Client: The target is a DUF3558 domain-containing protein from Streptomycetaceae.

Target sequence: MRIPPNRRTSLPALAIMGALLSGCSGSTHSATDPLKHPCTLLDTAEGRAVVQPSTGSGEEIVNHEVSECAHKEADLYVALAHAPYTRTSFQHVVDGTWGNRPAVRKPGLGDAAYGFRESGHEPALLDVLKGDRLVQITAPTLATAERTARAVLQGLA

Starting minibinder: FEKELKKEYKFRSKLIIKELKERLKKAGLAKFYPRLKKEFTEGIKEAYEKGKKNKDMNEFKADLAAIALALKQFLIRNKN

Predicted complex (target, then binder):
Amino acid sequence: MRIPPNRRTSLPALAIMGALLSGCSGSTHSATDPLKHPCTLLDTAEGRAVVQPSTGSGEEIVNHEVSECAHKEADLYVALAHAPYTRTSFQHVVDGTWGNRPAVRKPGLGDAAYGFRESGHEPALLDVLKGDRLVQITAPTLATAERTARAVLQGLA
Amino acid sequence: FEKELKKEYKFRSKLIIKELKERLKKAGLAKFYPRLKKEFTEGIKEAYEKGKKNKDMNEFKADLAAIALALKQFLIRNKN
Repeated sequence: MRIPPNRRTSLPALAIMGALLSGCSGSTHSATDPLKHPCTLLDTAEGRAVVQPSTGSGEEIVNHEVSECAHKEADLYVALAHAPYTRTSFQHVVDGTWGNRPAVRKPGLGDAAYGFRESGHEPALLDVLKGDRLVQITAPTLATAERTARAVLQGLA
Repeated sequence: FEKELKKEYKFRSKLIIKELKERLKKAGLAKFYPRLKKEFTEGIKEAYEKGKKNKDMNEFKADLAAIALALKQFLIRNKN
């Protein structure tokens, strides 16, 4: 089922939910590893704004491949790939992104960024590369995804 | 190199497929497992063959992360 891409590029994969952390570390204000506690990247004034109407810290779903912060009430999801990316491997993710939506280049977000506008039942998606870190954001609108990226990137070195 | 890559492939392939099954079941999407298992298995193998050809462990790991992100997108699209 190469569900996301219908063009037969590499099938991208998804994160597993089974490795939830007991680490309710309460790491709301410490220098926390975002790969272990991705929701801390949204523990800022801007992060609290973009996650509305969600009122909690979000659900952390961390496995071997991906660390995810999910705010279901806001339809807002932030994922960090654990593997390092290059500009080339990043472009492969962008080119293989499902939904057959045209990629929109977003200058000024990290080292490279491409957005996919929300359409029908498909939420907006934004891929951002900063250093070797791939960040993928899903949100109700591309504008919200971009606001989320700016907040998230402030927490990444 | 090829020995380490094959070790990673066997380990991560098993983990990814197990996680696929568990997440689909938890989401009430178990009916998609036979199709997705086939496609994910093929995608992981393609990533392995590419990593082996290019002699690039990080490219393989990045391709696996992309596969993990695709499952996340599938679950988001089908949460209802």

Consultant: The structures and binding effects here are all model predictions, so experiments might show something different.

Client: The first trial is E49→K/A68→M. What happens?

Consultant: Binder E49, in helix 2, has no lasting target contact, while A68, in helix 3, rests against target E65. The predicted effect is positive, and both edits carry forward. The binder shifts, with M68 still against target E65 and K49 free of steady contact. Methionine's longer, flexible chain may fill the space better, but neither edit can be credited alone.

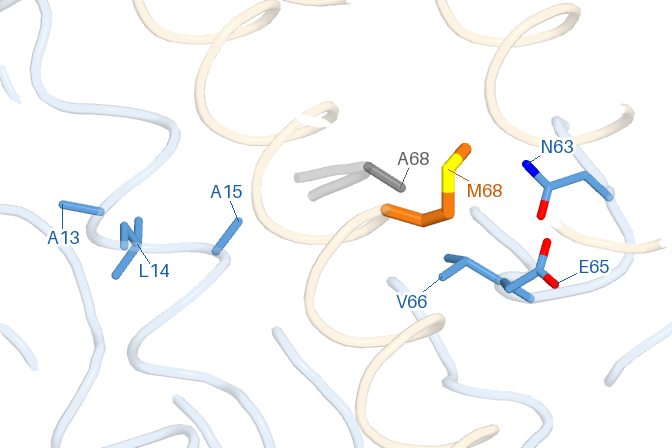
Binder A68→M, with the old side chain gray, the new one orange, and target residues including N63, E65 and V66 blue. The close-ups each come from a single predicted structure, whose polar contacts are dashed; a bond that most other predictions lack is treated as absent in the text.

Client: What about F32→I/A65→K on that design?

Consultant: Binder F32, in helix 2, has no regular partner on the target. A65, in helix 3, grazes target E65, V66, A81 and Y85. Predicted binding is much weaker, with no reliable placement of the binder, so the edits are dropped. Lysine may be too long for alanine's space, though the F32 edit could also disturb the binder's fold.

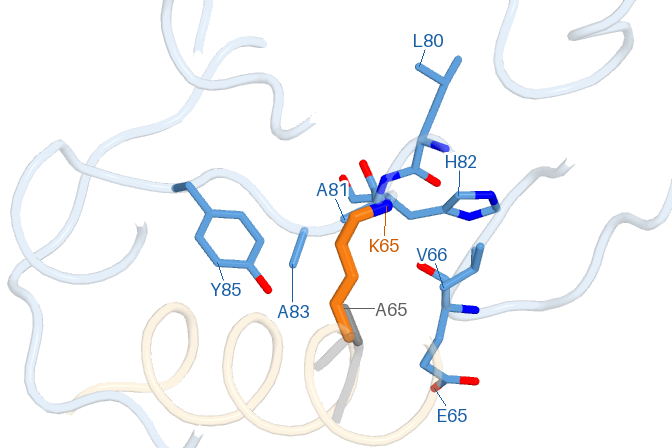
Binder A65→K, overlaid on the earlier pose, with target E65, V66, A81 and Y85.

Client: And R35→N?

Consultant: Binder R35, in helix 2, only brushes target T9. Predicted binding is essentially unchanged, and the edit is not kept. The pose moves and N35 makes no steady contact, suggesting that the arginine's light touch contributes little.

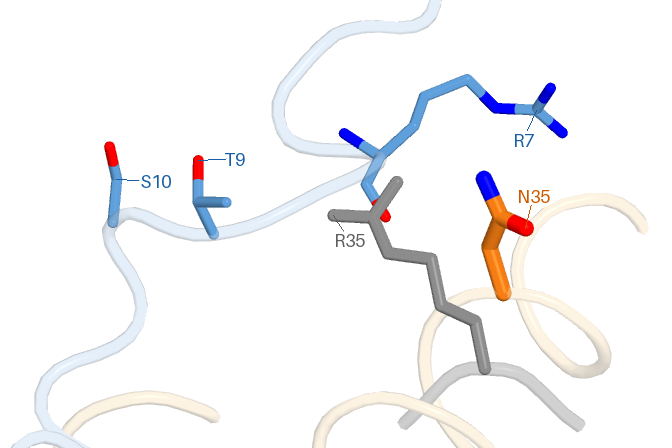
Binder R35→N with target R7, T9 and S10.

Client: How does N78→H/N80→K fare?

Consultant: These asparagines sit at the end of helix 3 and in the binder's tail, neither holding on to the target. The predicted effect is about neutral, so the best design so far stands. The binder shifts, but neither replacement finds a lasting partner, which probably explains the indifference.

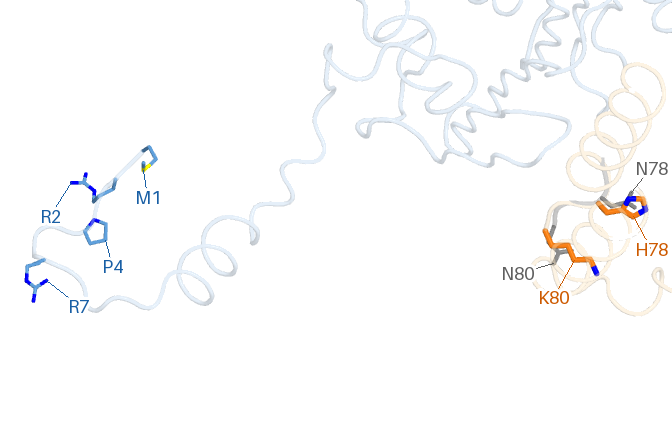
Binder N78→H/N80→K with target M1, R2, P4 and R7.

Client: What does R35→T/D56→S do?

Consultant: Binder R35 has that faint contact with target T9, and D56, in the loop before helix 3, has no steady one. The pair is expected to reduce affinity sharply and is discarded. No dependable pose emerges, and the contacts don't explain why. Since asparagine is tolerated at 35, the cause may be threonine's poor fit in helices or a change in the loop.

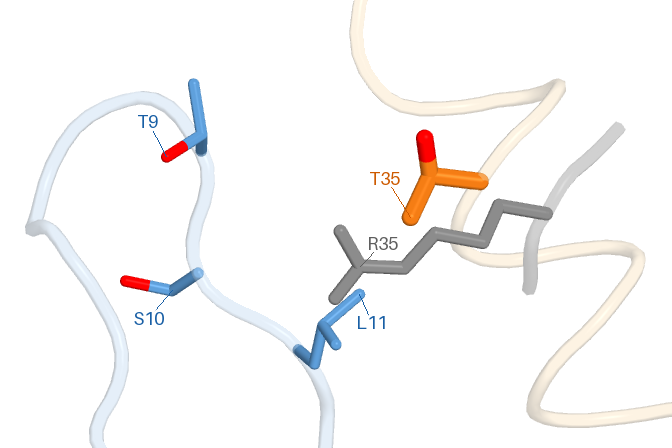
Binder R35→T with target T9, S10 and L11.

Client: What about A62→W?

Consultant: Binder A62, in helix 3, lies against target Y85 and shares a backbone hydrogen bond with it. The variant is expected to be a far weaker binder, so alanine stays. Its placement is uncertain. A backbone hydrogen bond needs a close approach, which tryptophan's bulk probably prevents.

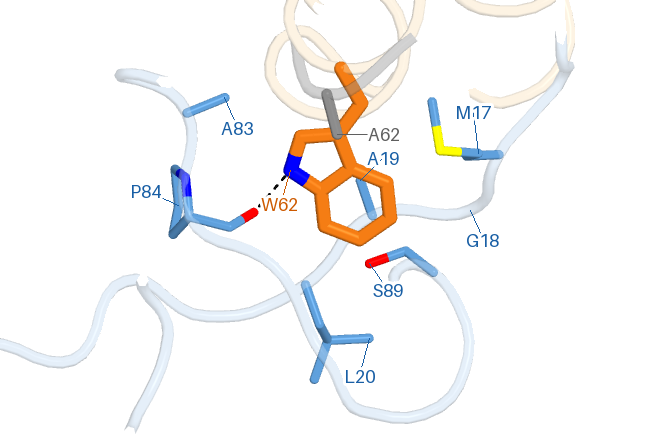
Binder A62→W with target residues including A83, P84 and S89.

Client: And L15→Q/E39→G?

Consultant: Binder L15, in helix 1, leans on target H64, and E39, in helix 2, skims target P12. Expected affinity is about the same, and neither edit is retained. In a shifted pose, Q15 still meets target H64, while G39 has no steady contact. That histidine seems to accept a polar neighbour as well as a hydrophobic one.

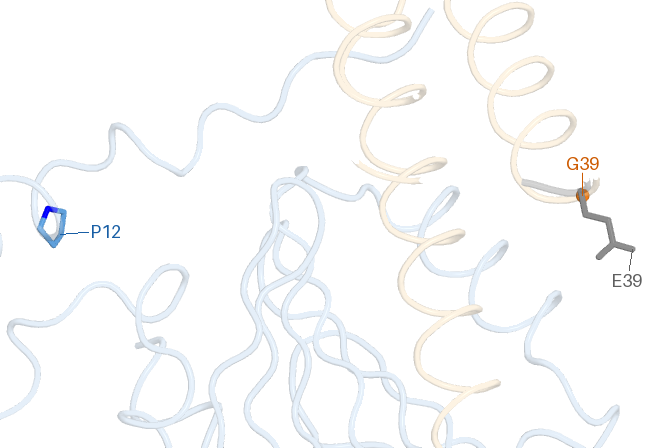
Binder E39→G with target P12.

Client: What comes of A65→E/F74→Y?

Consultant: Binder A65 lightly touches target E65, V66, A81 and Y85. F74, further along helix 3, has no stable contact in the best design so far. The predicted effect is strongly negative, leaving no trustworthy pose, and both edits are dropped. Glutamate could crowd the site and repel target E65, although the tyrosine's share is unknown.

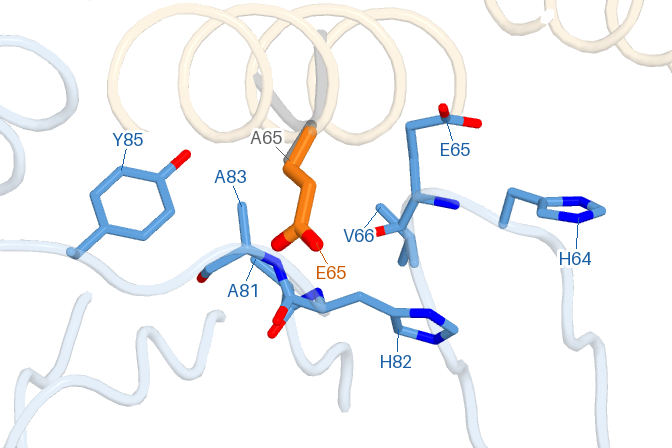
Binder A65→E, overlaid on the earlier pose, with target E65, V66, A81 and Y85.

Client: What about A65→N by itself?

Consultant: It replaces the same alanine beside target V66, A81 and Y85. Predicted binding is far weaker, and alanine stays. The binder has no convincing placement, and here the edit is isolated. Even a modest, uncharged side chain appears too large, though asparagine's lower helix preference may also matter.

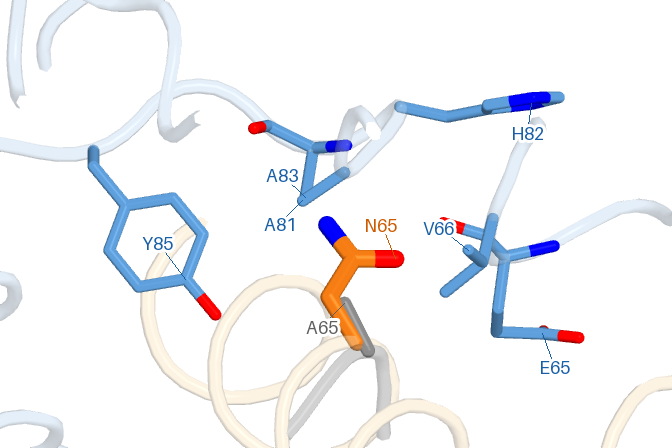
Binder A65→N, overlaid on the earlier pose, with target V66, A81, H82 and Y85.

Client: How does N58→D/A70→E turn out?

Consultant: Both are in the binder's helix 3, where N58 sits against target P84 and A70 just reaches target A15. The pair is expected to enhance affinity and joins the best design so far. The pose adjusts, D58 stays on target P84, and E70 has no lasting contact. These contacts don't explain the gain. Aspartate often stabilizes the beginning of a helix, but either edit could be responsible.

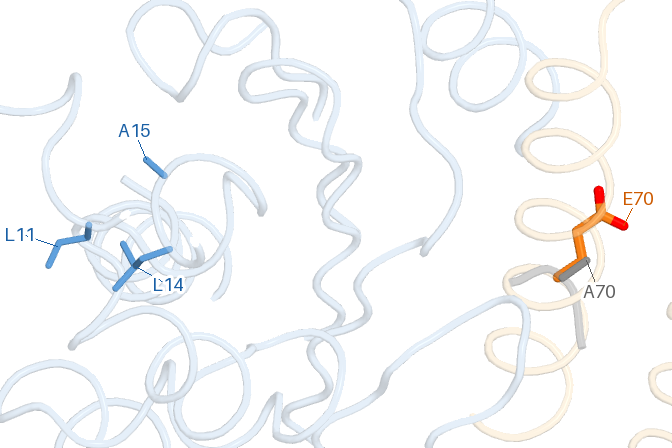
Binder A70→E with target L11, L14 and A15.

Client: And E19→L/A65→L?

Consultant: Binder E19, in helix 1, touches and hydrogen-bonds to target N63, and A65 now rests on target E65. Predicted binding is much weaker, with no well-defined pose, so neither edit is kept. Leucine's side chain cannot make that hydrogen bond at 19 and probably crowds the target at 65.

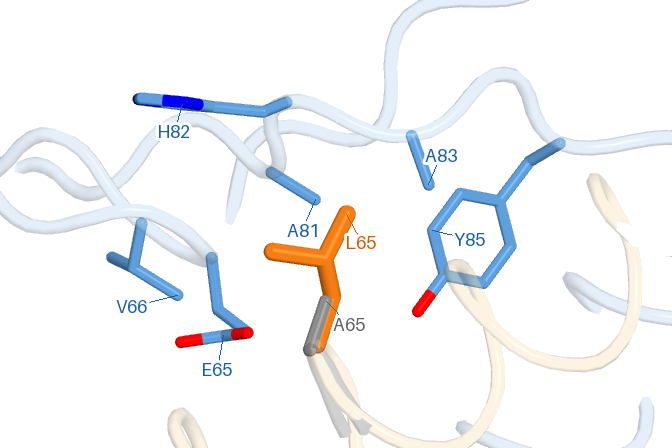
Binder A65→L, overlaid on the earlier pose, with target E65, V66, A81 and Y85.

Client: What does K72→L do?

Consultant: Binder K72, in helix 3, lies against target E68 and A79 and hydrogen-bonds to target T138. This variant is expected to be a stronger binder, and the edit carries forward. As the pose shifts, L72 keeps only the contact with target E68, and binder A65 eases away from target E65. Leucine may cover these target strands without the cost of partly burying a charge. Lysine's hydrogen bond appears dispensable.

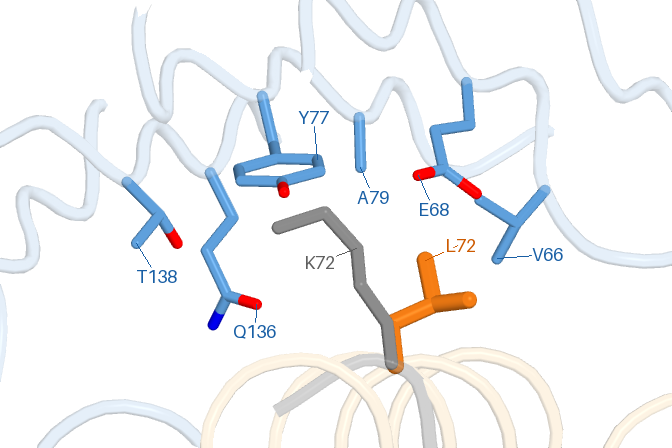
Binder K72→L with target residues including E68, Y77, A79 and T138.

Client: What about L69→Y/I76→W?

Consultant: On the binder's helix 3, L69 presses against target V66 and Q136, and I76 against target Y77 and T138. The predicted effect is strongly negative, and the pair is dropped. No reliable pose remains. Large aromatic rings may hold the helix off the target's strands, though either edit alone could be the cause.

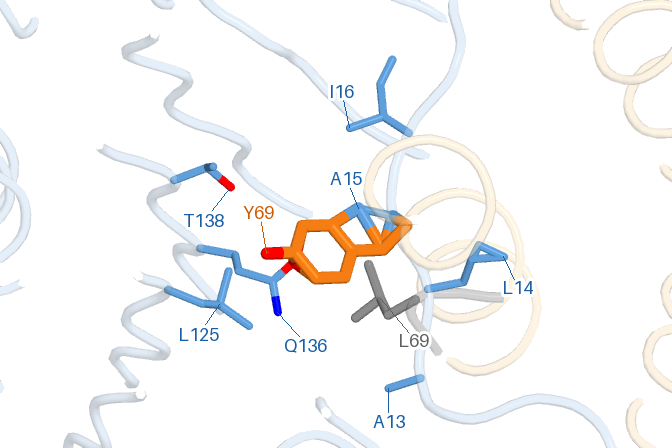
Binder L69→Y with target residues including L125, Q136 and T138.

Client: And L69→T/E70→Y?

Consultant: Binder L69 contacts target V66 and Q136, while its neighbour E70 has no steady partner. These edits are expected to reduce affinity greatly and are not kept. The bound arrangement is unclear. Threonine is smaller and more polar than leucine, so both trials at 69 fit a need for a medium hydrophobic side chain, but neither isolates it.

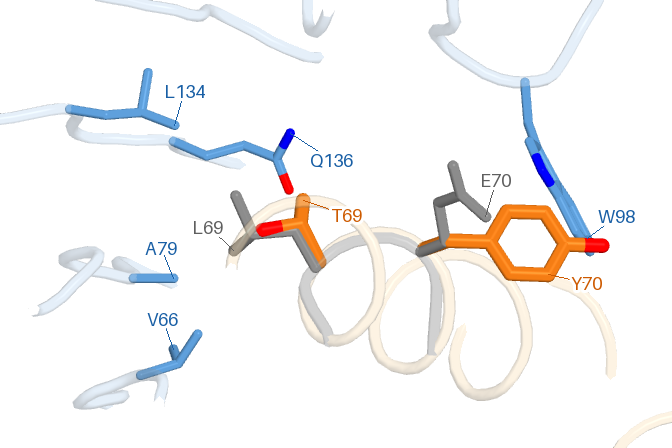
Binder L69→T/E70→Y, overlaid on the earlier pose, with target V66, A79, W98, L134 and Q136.

Client: How about E19→Y/A65→Y?

Consultant: Binder E19 lies against target N63, and A65 is in glancing contact with target E65, V66, A81 and Y85. Predicted binding is far weaker, so the best design so far stands. The variant cannot be placed with confidence. Crowding at 65 would match every other replacement there, although losing E19 may contribute.

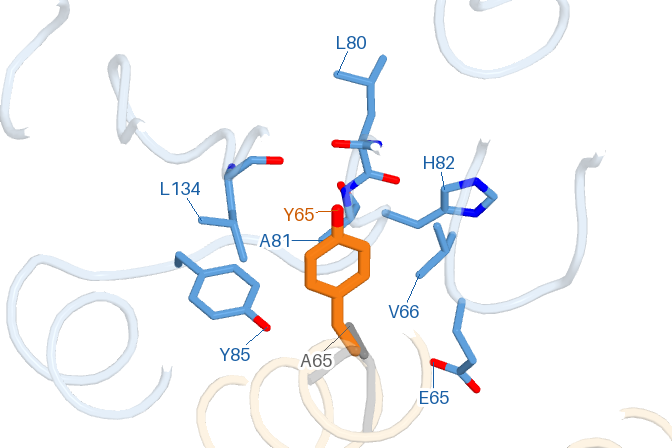
Binder A65→Y, overlaid on the earlier pose, with target E65, V66, A81 and Y85.

Client: What happens with I16→K/F74→T?

Consultant: Binder I16, in helix 1, sits against target E65, and F74 has no persistent target contact. The result is expected to be a much weaker binder and is set aside. There is no dependable pose, even though lysine could in principle pair with that glutamate. Losing two hydrophobic residues may loosen the binder's own helical bundle.

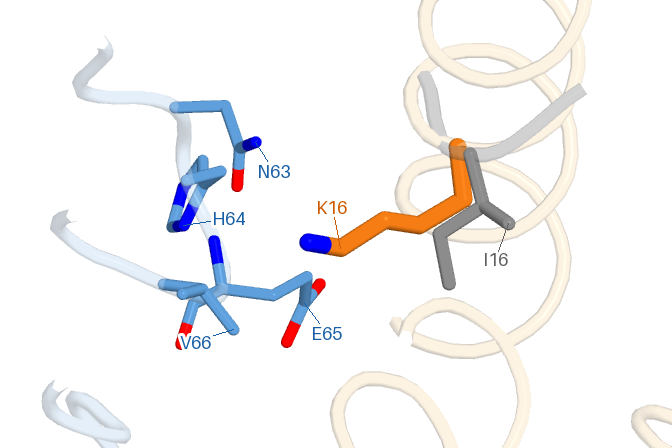
Binder I16→K, overlaid on the earlier pose, with target N63, H64, E65 and V66.

Client: And D58→L?

Consultant: Binder D58, near the start of helix 3, rests on target P84. The predicted effect is strongly negative, so aspartate stays. L58 still touches target P84, but the pose changes and binder E19 loses its contact with target N63. Asparagine and aspartate are both accommodated here, so a short polar side chain may help set the start of the helix in a way leucine cannot.

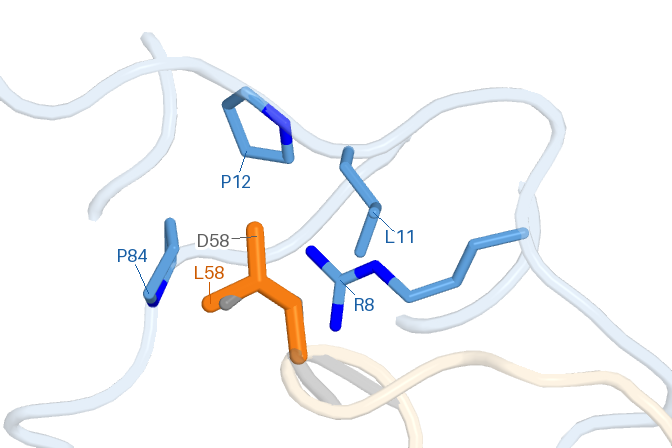
Binder D58→L, with the old binder overlaid on the new pose, and target R8, L11, P12 and P84.

Client: Which design is best overall?

Consultant: The one carrying E49→K/N58→D/A68→M/A70→E/K72→L. Its predicted binding is far stronger than the starting design's, and its interface is modelled with confidence.

Final sequence: FEKELKKEYKFRSKLIIKELKERLKKAGLAKFYPRLKKEFTEGIKEAYKKGKKNKDMDEFKADLAAIMLELLQFLIRNKN

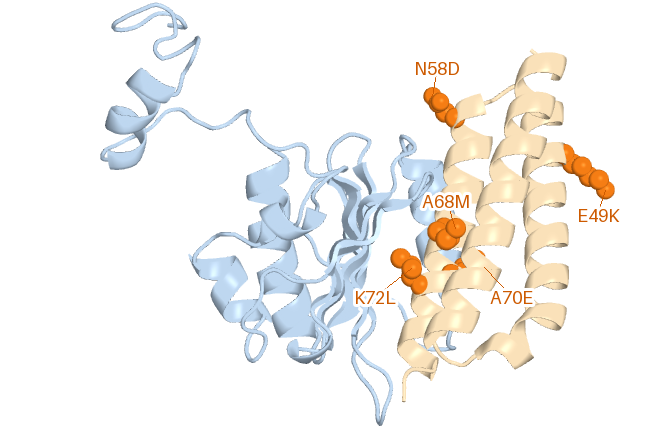
The final complex, with the target pale blue, the binder pale orange, and side chains that differ from the start as orange spheres.

Client: So what does this target want from a binder?

Consultant: The predictions favor helix 3 lying close against the target. That calls for alanine at binder 62, by target Y85, and at 65, with a short polar residue at 58 against target P84. Medium hydrophobic side chains follow: M68 on target E65, L69 on target V66 and Q136, L72 on target E68, and I76 on target Y77 and T138. Among the retained edits, only leucine at 72 has a predicted benefit shown on its own.

Polar contacts, untested by these edits, complete that face. Binder Q73 hydrogen-bonds to target Q136 and T138, while binder R77 and K79 form salt bridges with target E122 and D75, respectively, although R77 also sits near the like charge of target R101. From helix 1, binder R12 pairs with target E65, and R23 with target E68. That helix also sets F11 and L15 against target H64, I16 against target E65 and E19 against target N63, with glutamine tolerated at 15.

The predictions argue most directly against enlarging binder 62 or 65 and against leucine at 58. Paired edits also suggest, less firmly, avoiding aromatics at 69 and 76, threonine at 69, and the loss of I16, E19 or F74.